Biochemist: What are the two sequences?

Structural biologist: The target is a TonB C-terminal domain-containing protein from Cytophagales, possibly just one domain of it: MNTNIFFTFILLCFWSAVHAQTFDTSFTEAKMKSKNQVYKVKKYSTSSFLENEKNQLHKQNYRPDTLNLSGMKWRESMVIATKEILVYVSEKRKISLDNLPNIFVTWKILKNGQVKEVRFAIPNDNLLTADDFEEIERIITKQKVKITHPHYYKNINYISILMPLRWKDPLR

The starting design is an 83-residue minibinder: MKEEIKEILEALEELMKKYGADPYMFEKFDDAYEFVDDDDTSEEDLIQPLPYLMALYEELAKNSKNSEDAKKLLKLIEKVAKQ

Backbone model:
């Protein structure tokens, strides 16, 4: 391998170390394995982003100037998914909902309404496992959101929506 | 509270533009902005994204060499978190 590639790698390592010392805010990257999936994890000081390594939608070179969410009825799909998630966590996993910190889930929705990918934003004191996130992802990606005004989305490849997953009063 | 969190978002967006955040970071930013701007988001829910915004700030810091701008944003986030 040529010297320029090796030198570039060494500089990136030093730059990362300097940034960690300067801000005390560097993040680490890791992988978490579930039964059937692998999740990329970026862990920050209080929270982490976690997403399936198969996620590819973000690689599409696109960002809309504005996004009008009123052209879809996503709340019904959220209610259905949330109810199934609550059953899984409380009944199958037997975890007390009072002990779970809330999380955020990004739903990535194709223009036909199919939920294709998710991304999790979780607090670092979260009690759920990679297998739990796999099941939550499976429940959410079964959903198909009703698109009522498809012309709002003709110039984008997917719609991204940040949704809280609340364990107490989850449907408020 | 909404206006204070929007101030954090605006300051974060300016840092992202100044230090060249990638499109995926802007997607994460847009998700948070849309959540905060949604009329259906309750006052209790408006504080929920603060750890999310902190994570975006920290991701930006790995690419930033101007700690003064980053310190101002951190102080805004901490001010809102103390409410």
């Amino acid at each position: 391998m040529n010297t320029n590639i090796f030198f570039t790698f060494i500089l990136l390592c030093f730059w990362s170390a300097v940034h960690a010392q300067t801000f005390d805010t560097s993040f680490t990257e890791a992988k978490m394995k579930s039964k059937n999936q692998v999740y990329k994890v970026k862990k920050y000081s209080t929270s982490s982003f976690l997403e399936n390594e198969k996620n590819q939608l973000h690689k599409q070179n696109y960002r809309p100037d504005t996004l009008n969410l009123s052209g879809m009825k996503w709340r019904e799909s959220m209610v259905i998914a949330t109810k199934e998630i609550l059953v899984y966590v409380s009944e199958k996993r037997k975890i007390s909902l009072d002990n779970l910190p809330n999380i955020f889930v990004t739903w990535k929705i194709l223009k036909n309404g199919q939920v294709k990918e998710v991304r999790f934003a979780i607090p670092n004191d979260n009690l759920l496992t990679a297998d739990d996130f796999e099941e939550i992802e499976r429940i959410i990606t079964k959903q198909k959101v009703k698109i009522t005004h498809p012309h709002y989305y003709k110039n984008i490849n997917y719609i991204s929506i940040l949704m809280p997953l609340r364990w107490k009063d989850p449907l408020r | 509270m909404k206006e204070e969190i929007k101030e954090i978002l605006e300051a974060l967006e300016e840092l992202m533009k100044k230090y060249g955040a990638d499109p995926y970071m802007f997607e994460k930013f847009d998700d948070a902005y849309e959540f905060v701007d949604d009329d259906d988001t309750s006052e209790e829910d408006l504080i929920q994204p603060l750890p999310y915004l902190m994570a975006l700030y920290e991701e930006l810091a790995k690419n930033s060499k101007n700690s003064e701008d980053a310190k101002k944003l951190l102080k805004l986030i901490e001010k809102v978190a103390k409410q």

Biochemist: Where do they meet?

Structural biologist: Binder helices 2 and 3 lie against target strands bearing hydrophobic F49, F104 and L162, next to the polar K108, R119 and S160. Target loops add Y44, S45 and several arginines. Every structure and outcome here is computed, and none comes from an assay.

Biochemist: What does the first trial, D30Q, do to the binder?

Structural biologist: It is predicted to impair binding relative to the starting design, our template. D30, in helix 2, trades its salt bridge with target R63 for a neutral hydrogen bond, and binder F26 loses its packing on that arginine. New packing on target L162 and N102 apparently doesn't compensate.

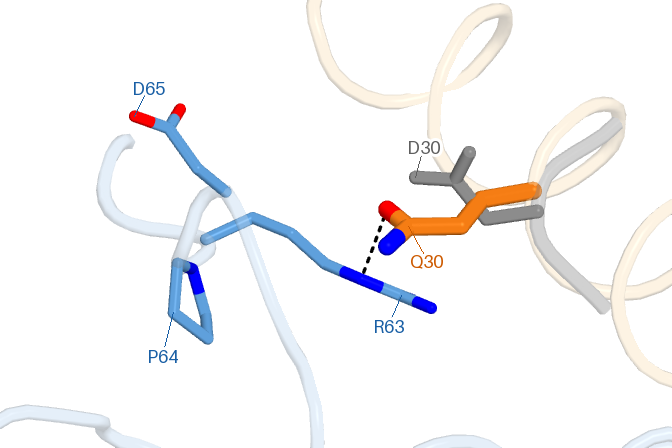
D30Q near target R63, P64 and D65, with the old side chain gray, the new one orange and target residues blue, as in all close-ups. Only one of the repeated predictions is pictured each time, with dashes for its possible hydrogen bonds; only those that persist from model to model count as bonds in the text.

Biochemist: And E58N?

Structural biologist: Predicted affinity decreases sharply, and the binder can't be placed reliably. From helix 3, E58 packs against target Y44 and S45 and hydrogen-bonds to the side chain and backbone of S45. Asparagine is shorter and uncharged, so it may not reach or hold that loop.

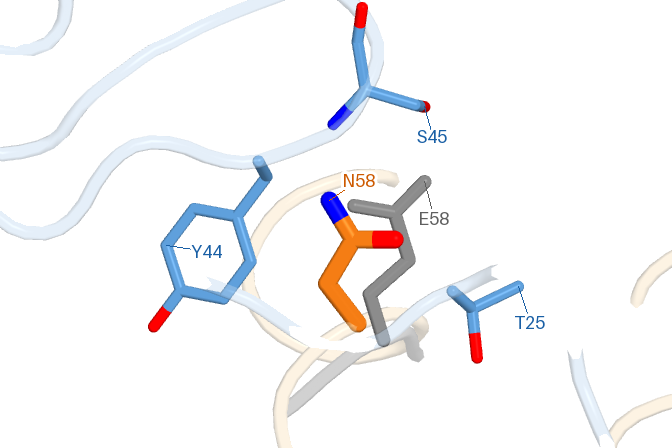
E58N overlaid on the template's pose, near target T25, Y44 and S45.

Biochemist: How about D31M?

Structural biologist: The calculation strongly disfavors it and finds no convincing complex. D31, in helix 2, makes a salt bridge with target R119 and a hydrogen bond with S160. Methionine is longer and largely nonpolar, probably a poor match for those partners.

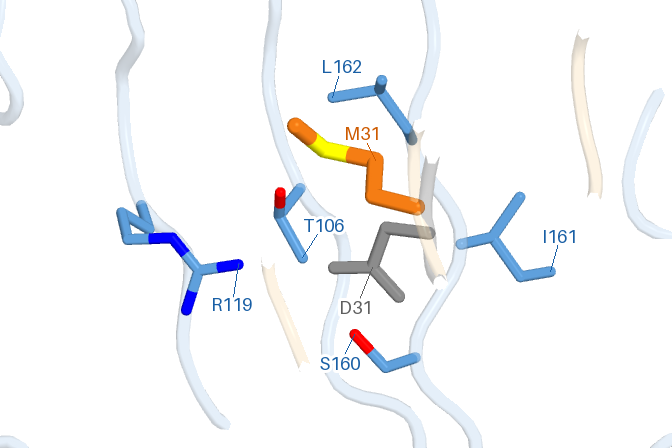
D31M overlaid on the template's pose, near target R119, S160 and L162.

Biochemist: What comes of Y24R+K28R+F35L?

Structural biologist: It is computed to be highly unfavorable, leaving the binding mode uncertain. All three sit in helix 2. Y24 hydrogen-bonds to target E51, K108 and R119, K28 packs on F49 and R119, and F35 lies on F104 and P164. Arginines might clash with this basic surface, and leucine covers less than phenylalanine, but the effects can't be separated.

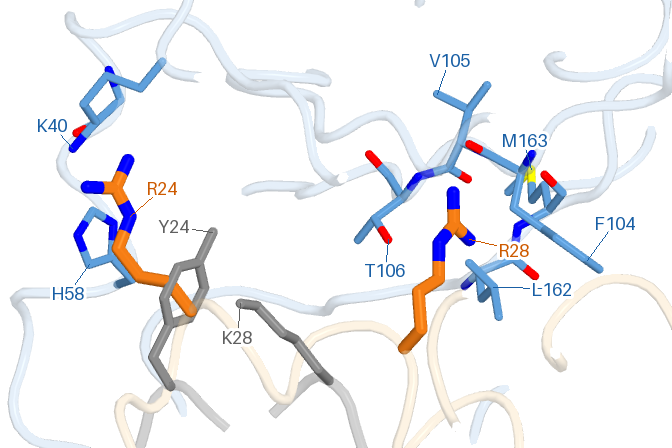
Y24R and K28R overlaid on the template's pose, with target residues including H58, F104 and L162.

Biochemist: What about K65R?

Structural biologist: Predicted affinity is essentially unchanged. Neither side chain at this loop position holds a steady contact with the target. Binder Q48 gains a hydrogen bond to target N102, to no evident benefit, and the template stays.

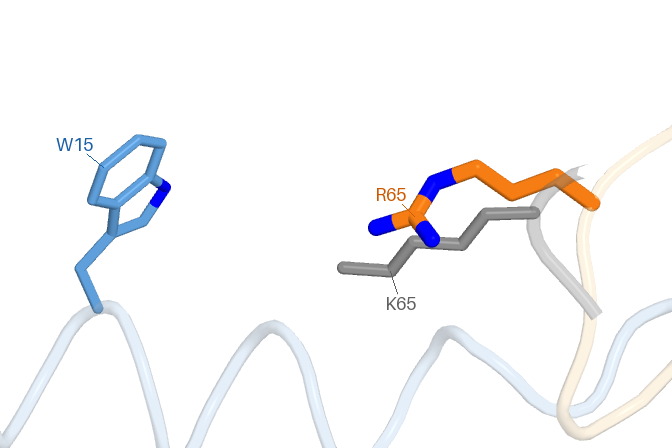
K65R with target W15.

Biochemist: And K28L+L56N+S67L?

Structural biologist: That set is predicted to diminish binding greatly, with no dependable placement. K28L removes a positive charge near target K42, but L56N puts a polar amide where helix 3 packs on target F49, and S67L enlarges a loop residue touching target F23. Lost hydrophobic packing is plausible, though no single substitution can be blamed.

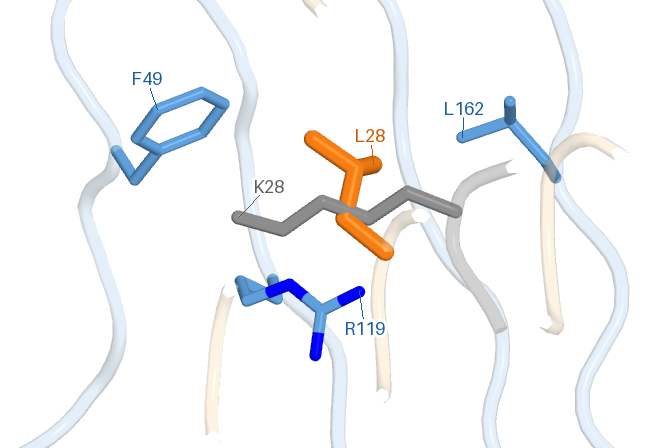
K28L near target F49, R119 and L162.

Biochemist: What does A81M do?

Structural biologist: It is predicted to improve binding and becomes the template. Position 81, in helix 4, has no lasting contact with the target before or after, so the contacts don't explain the gain.

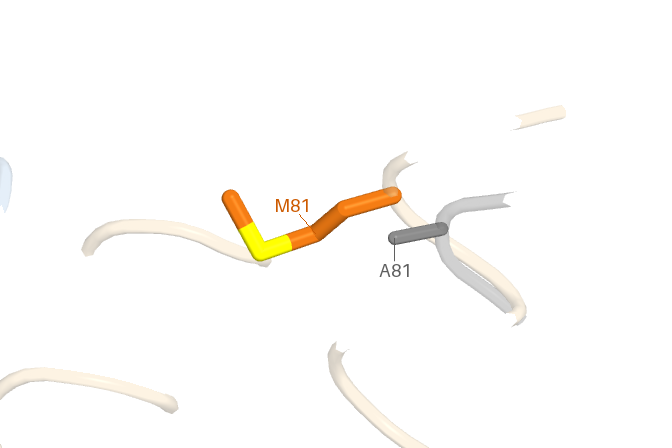
A81M, with no target residue close enough to draw.

Biochemist: What happens with L56T?

Structural biologist: Against the new template, it is computed to be very unfavorable, and no trustworthy pose emerges. This time binder L56 changes alone. Threonine is shorter, more polar and less suited to a helix, so it probably can't replace leucine's packing on target F49.

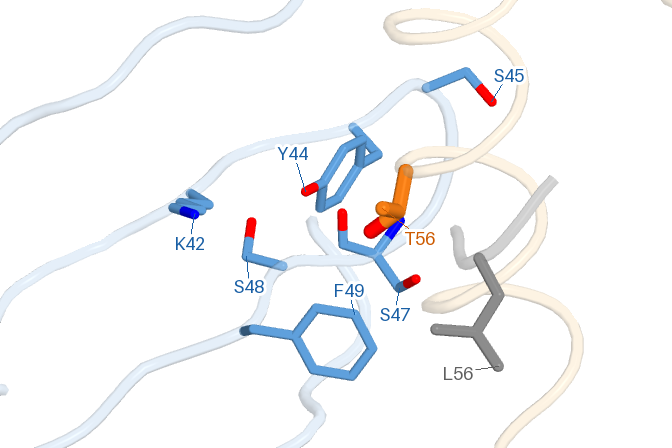
L56T overlaid on the template's pose, near target K42, Y44 and F49.

Biochemist: How does D31T+L56F+E58Q fare?

Structural biologist: Predicted affinity decreases steeply, and the docking becomes unreliable. Three contacts are disturbed at once. Threonine may fall short of target R119 and S160, phenylalanine may crowd F49, and glutamine keeps the reach to S45 but loses the charge. Any of them could be responsible.

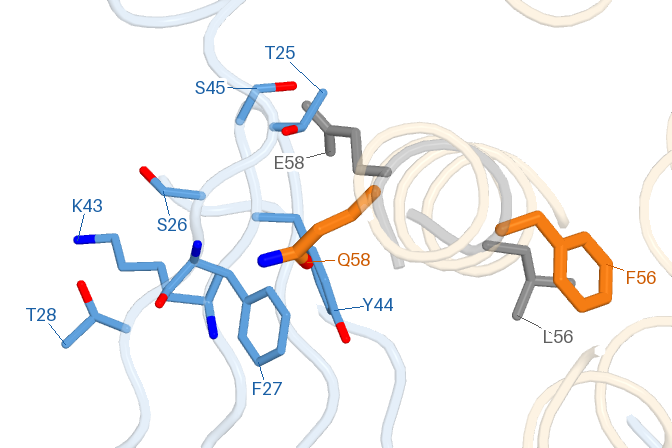
E58Q and L56F overlaid on the template's pose, with target residues including T25, Y44 and S45.

Biochemist: And E27A?

Structural biologist: It is heavily disfavored by the calculation, which no longer settles on a complex. E27, in helix 2, forms a salt bridge with target R119, hydrogen-bonds to Y158 and packs on Y158 and S160. Alanine has neither the charge nor the reach, suggesting that this glutamate is an anchor.

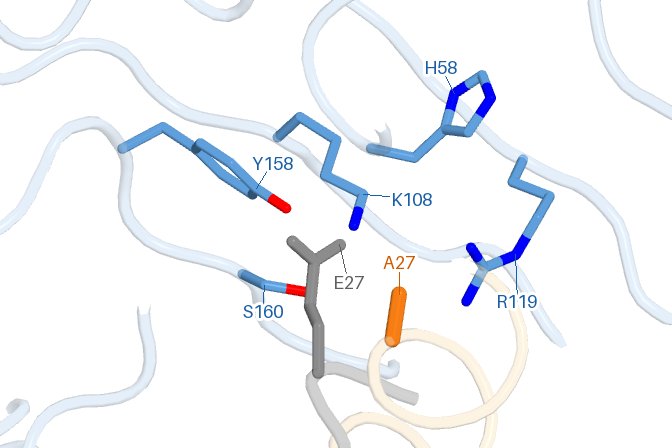
E27A near target K108, R119, Y158 and S160.

Biochemist: What about D40K?

Structural biologist: It is computed to be about neutral, so the template keeps D40. In this binder loop, a salt bridge with target R75 gives way to two neighboring positive charges, while the packing persists. That ion pair seems to contribute little, perhaps because flexible side chains can adjust.

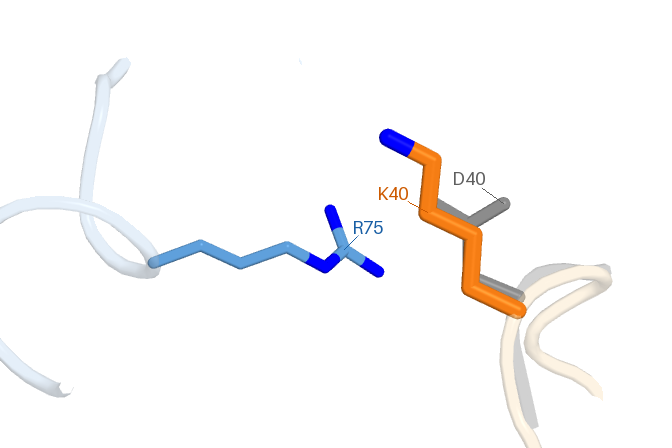
D40K beside target R75.

Biochemist: What does D31N do?

Structural biologist: It is predicted to boost binding and joins A81M in the template. The salt bridge with target R119 becomes a hydrogen bond. N31 keeps the bond to S160, adds one to its backbone and packs on L162, while binder E27 also gains a bond to S160. Asparagine retains aspartate's shape but can donate hydrogen bonds as well as accept them. Given the methionine result, a compact polar fit seems to matter more than charge.

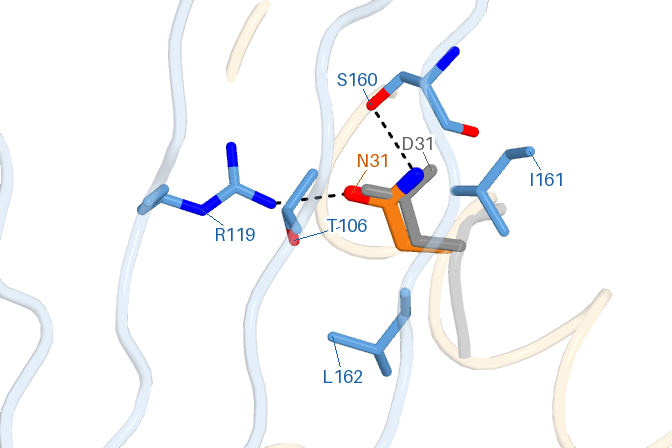
D31N near target T106, R119, S160 and L162.

Biochemist: And F29Q+N31S+E44L?

Structural biologist: Together they are predicted to impair binding severely, leaving the pose in doubt. F29, in helix 2, only grazes target R63, though it might support the binder's fold. Serine may be too short for N31's hydrogen bonds, and leucine can't keep the salt bridge from E44, in helix 3, to target R172. The trial doesn't distinguish these causes.

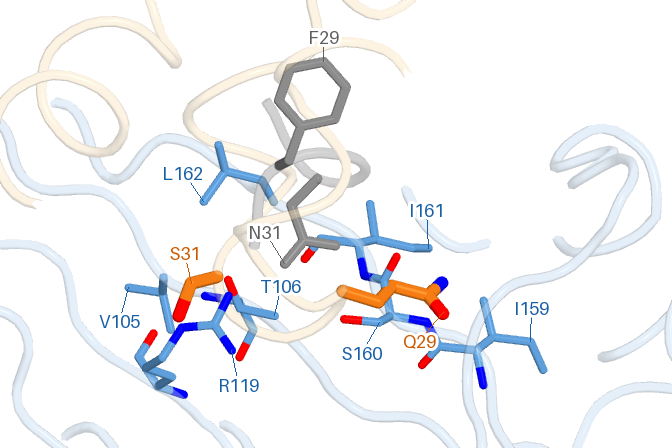
N31S and F29Q overlaid on the template's pose, with target residues including R119, S160 and L162.

Biochemist: What comes of E34N+P49L+P51H?

Structural biologist: Predicted affinity increases, and all three enter the template. In helix 3, H51 keeps the backbone hydrogen bond to target S47 and adds packing and a hydrogen bond with T46, while L49 lies on F104 as the proline did. In helix 2, N34 only brushes target L67, where glutamate packed. Binder F35 and Q48 gain contacts with target L162 and N102, and several with R63 disappear. The T46 contact or a more regular helix without those prolines could help, but the credit belongs to the set.

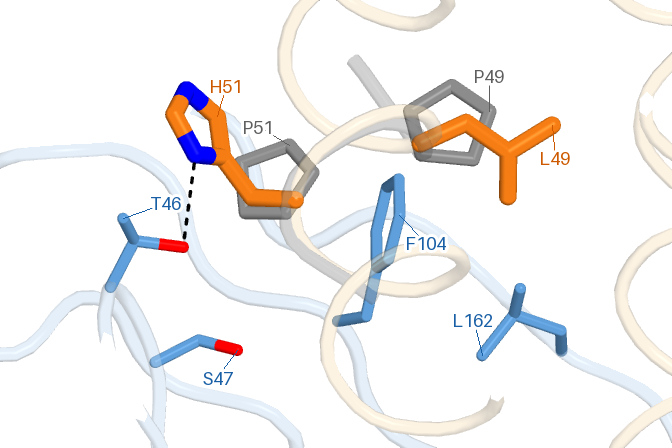
P51H and P49L near target T46, S47, F104 and L162.

Biochemist: And D22S?

Structural biologist: The calculation neither favors nor disfavors it. This loop position has no stable target contact with either side chain, and the template keeps aspartate.

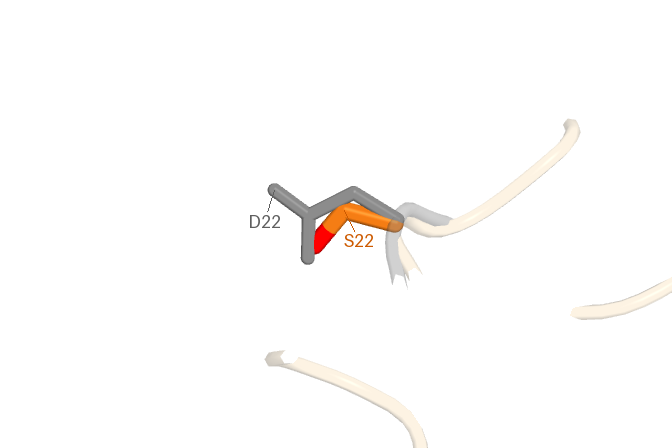
D22S, with no target residue near enough to show.

Biochemist: Which design comes out best overall?

Structural biologist: The one carrying D31N+E34N+P49L+P51H+A81M, which has a confidently modelled interface and is predicted to bind far better than the start: MKEEIKEILEALEELMKKYGADPYMFEKFDNAYNFVDDDDTSEEDLIQLLHYLMALYEELAKNSKNSEDAKKLLKLIEKVMKQ

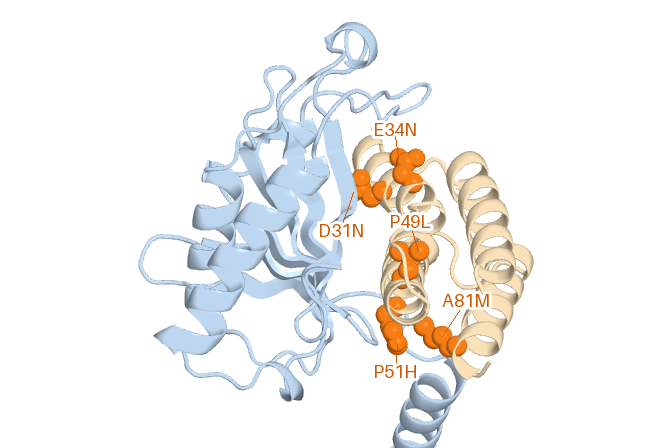
The final complex, with the target pale blue, the binder pale orange and side chains that differ from the start as orange spheres.

Biochemist: So what does this target want from a binder?

Structural biologist: The predictions favor a polar network beside a hydrophobic patch. Around target R119, Y158 and S160, they favor glutamate at binder position 27 and a compact amide at 31. Against target F49 they favor leucine at 56, and at the S45 loop, glutamate at 58.

Binder Y24 adds hydrogen bonds, and F35 and Y52 cover target F104 and L162, though none is tested alone. L49 and H51 are favored as a package with N34, and M81 for reasons the contacts don't reveal. Binder loop positions 22, 40 and 65 tolerate the substitutions tried.

The predictions argue against shortening the side chains at 27, 56 or 58, or putting a long nonpolar one at 31. Charge needs judging site by site: neutralizing D30 is disfavored in the starting design, whereas the same change next door, D31N, is favored in a later template, where it extends the hydrogen bonding to the target.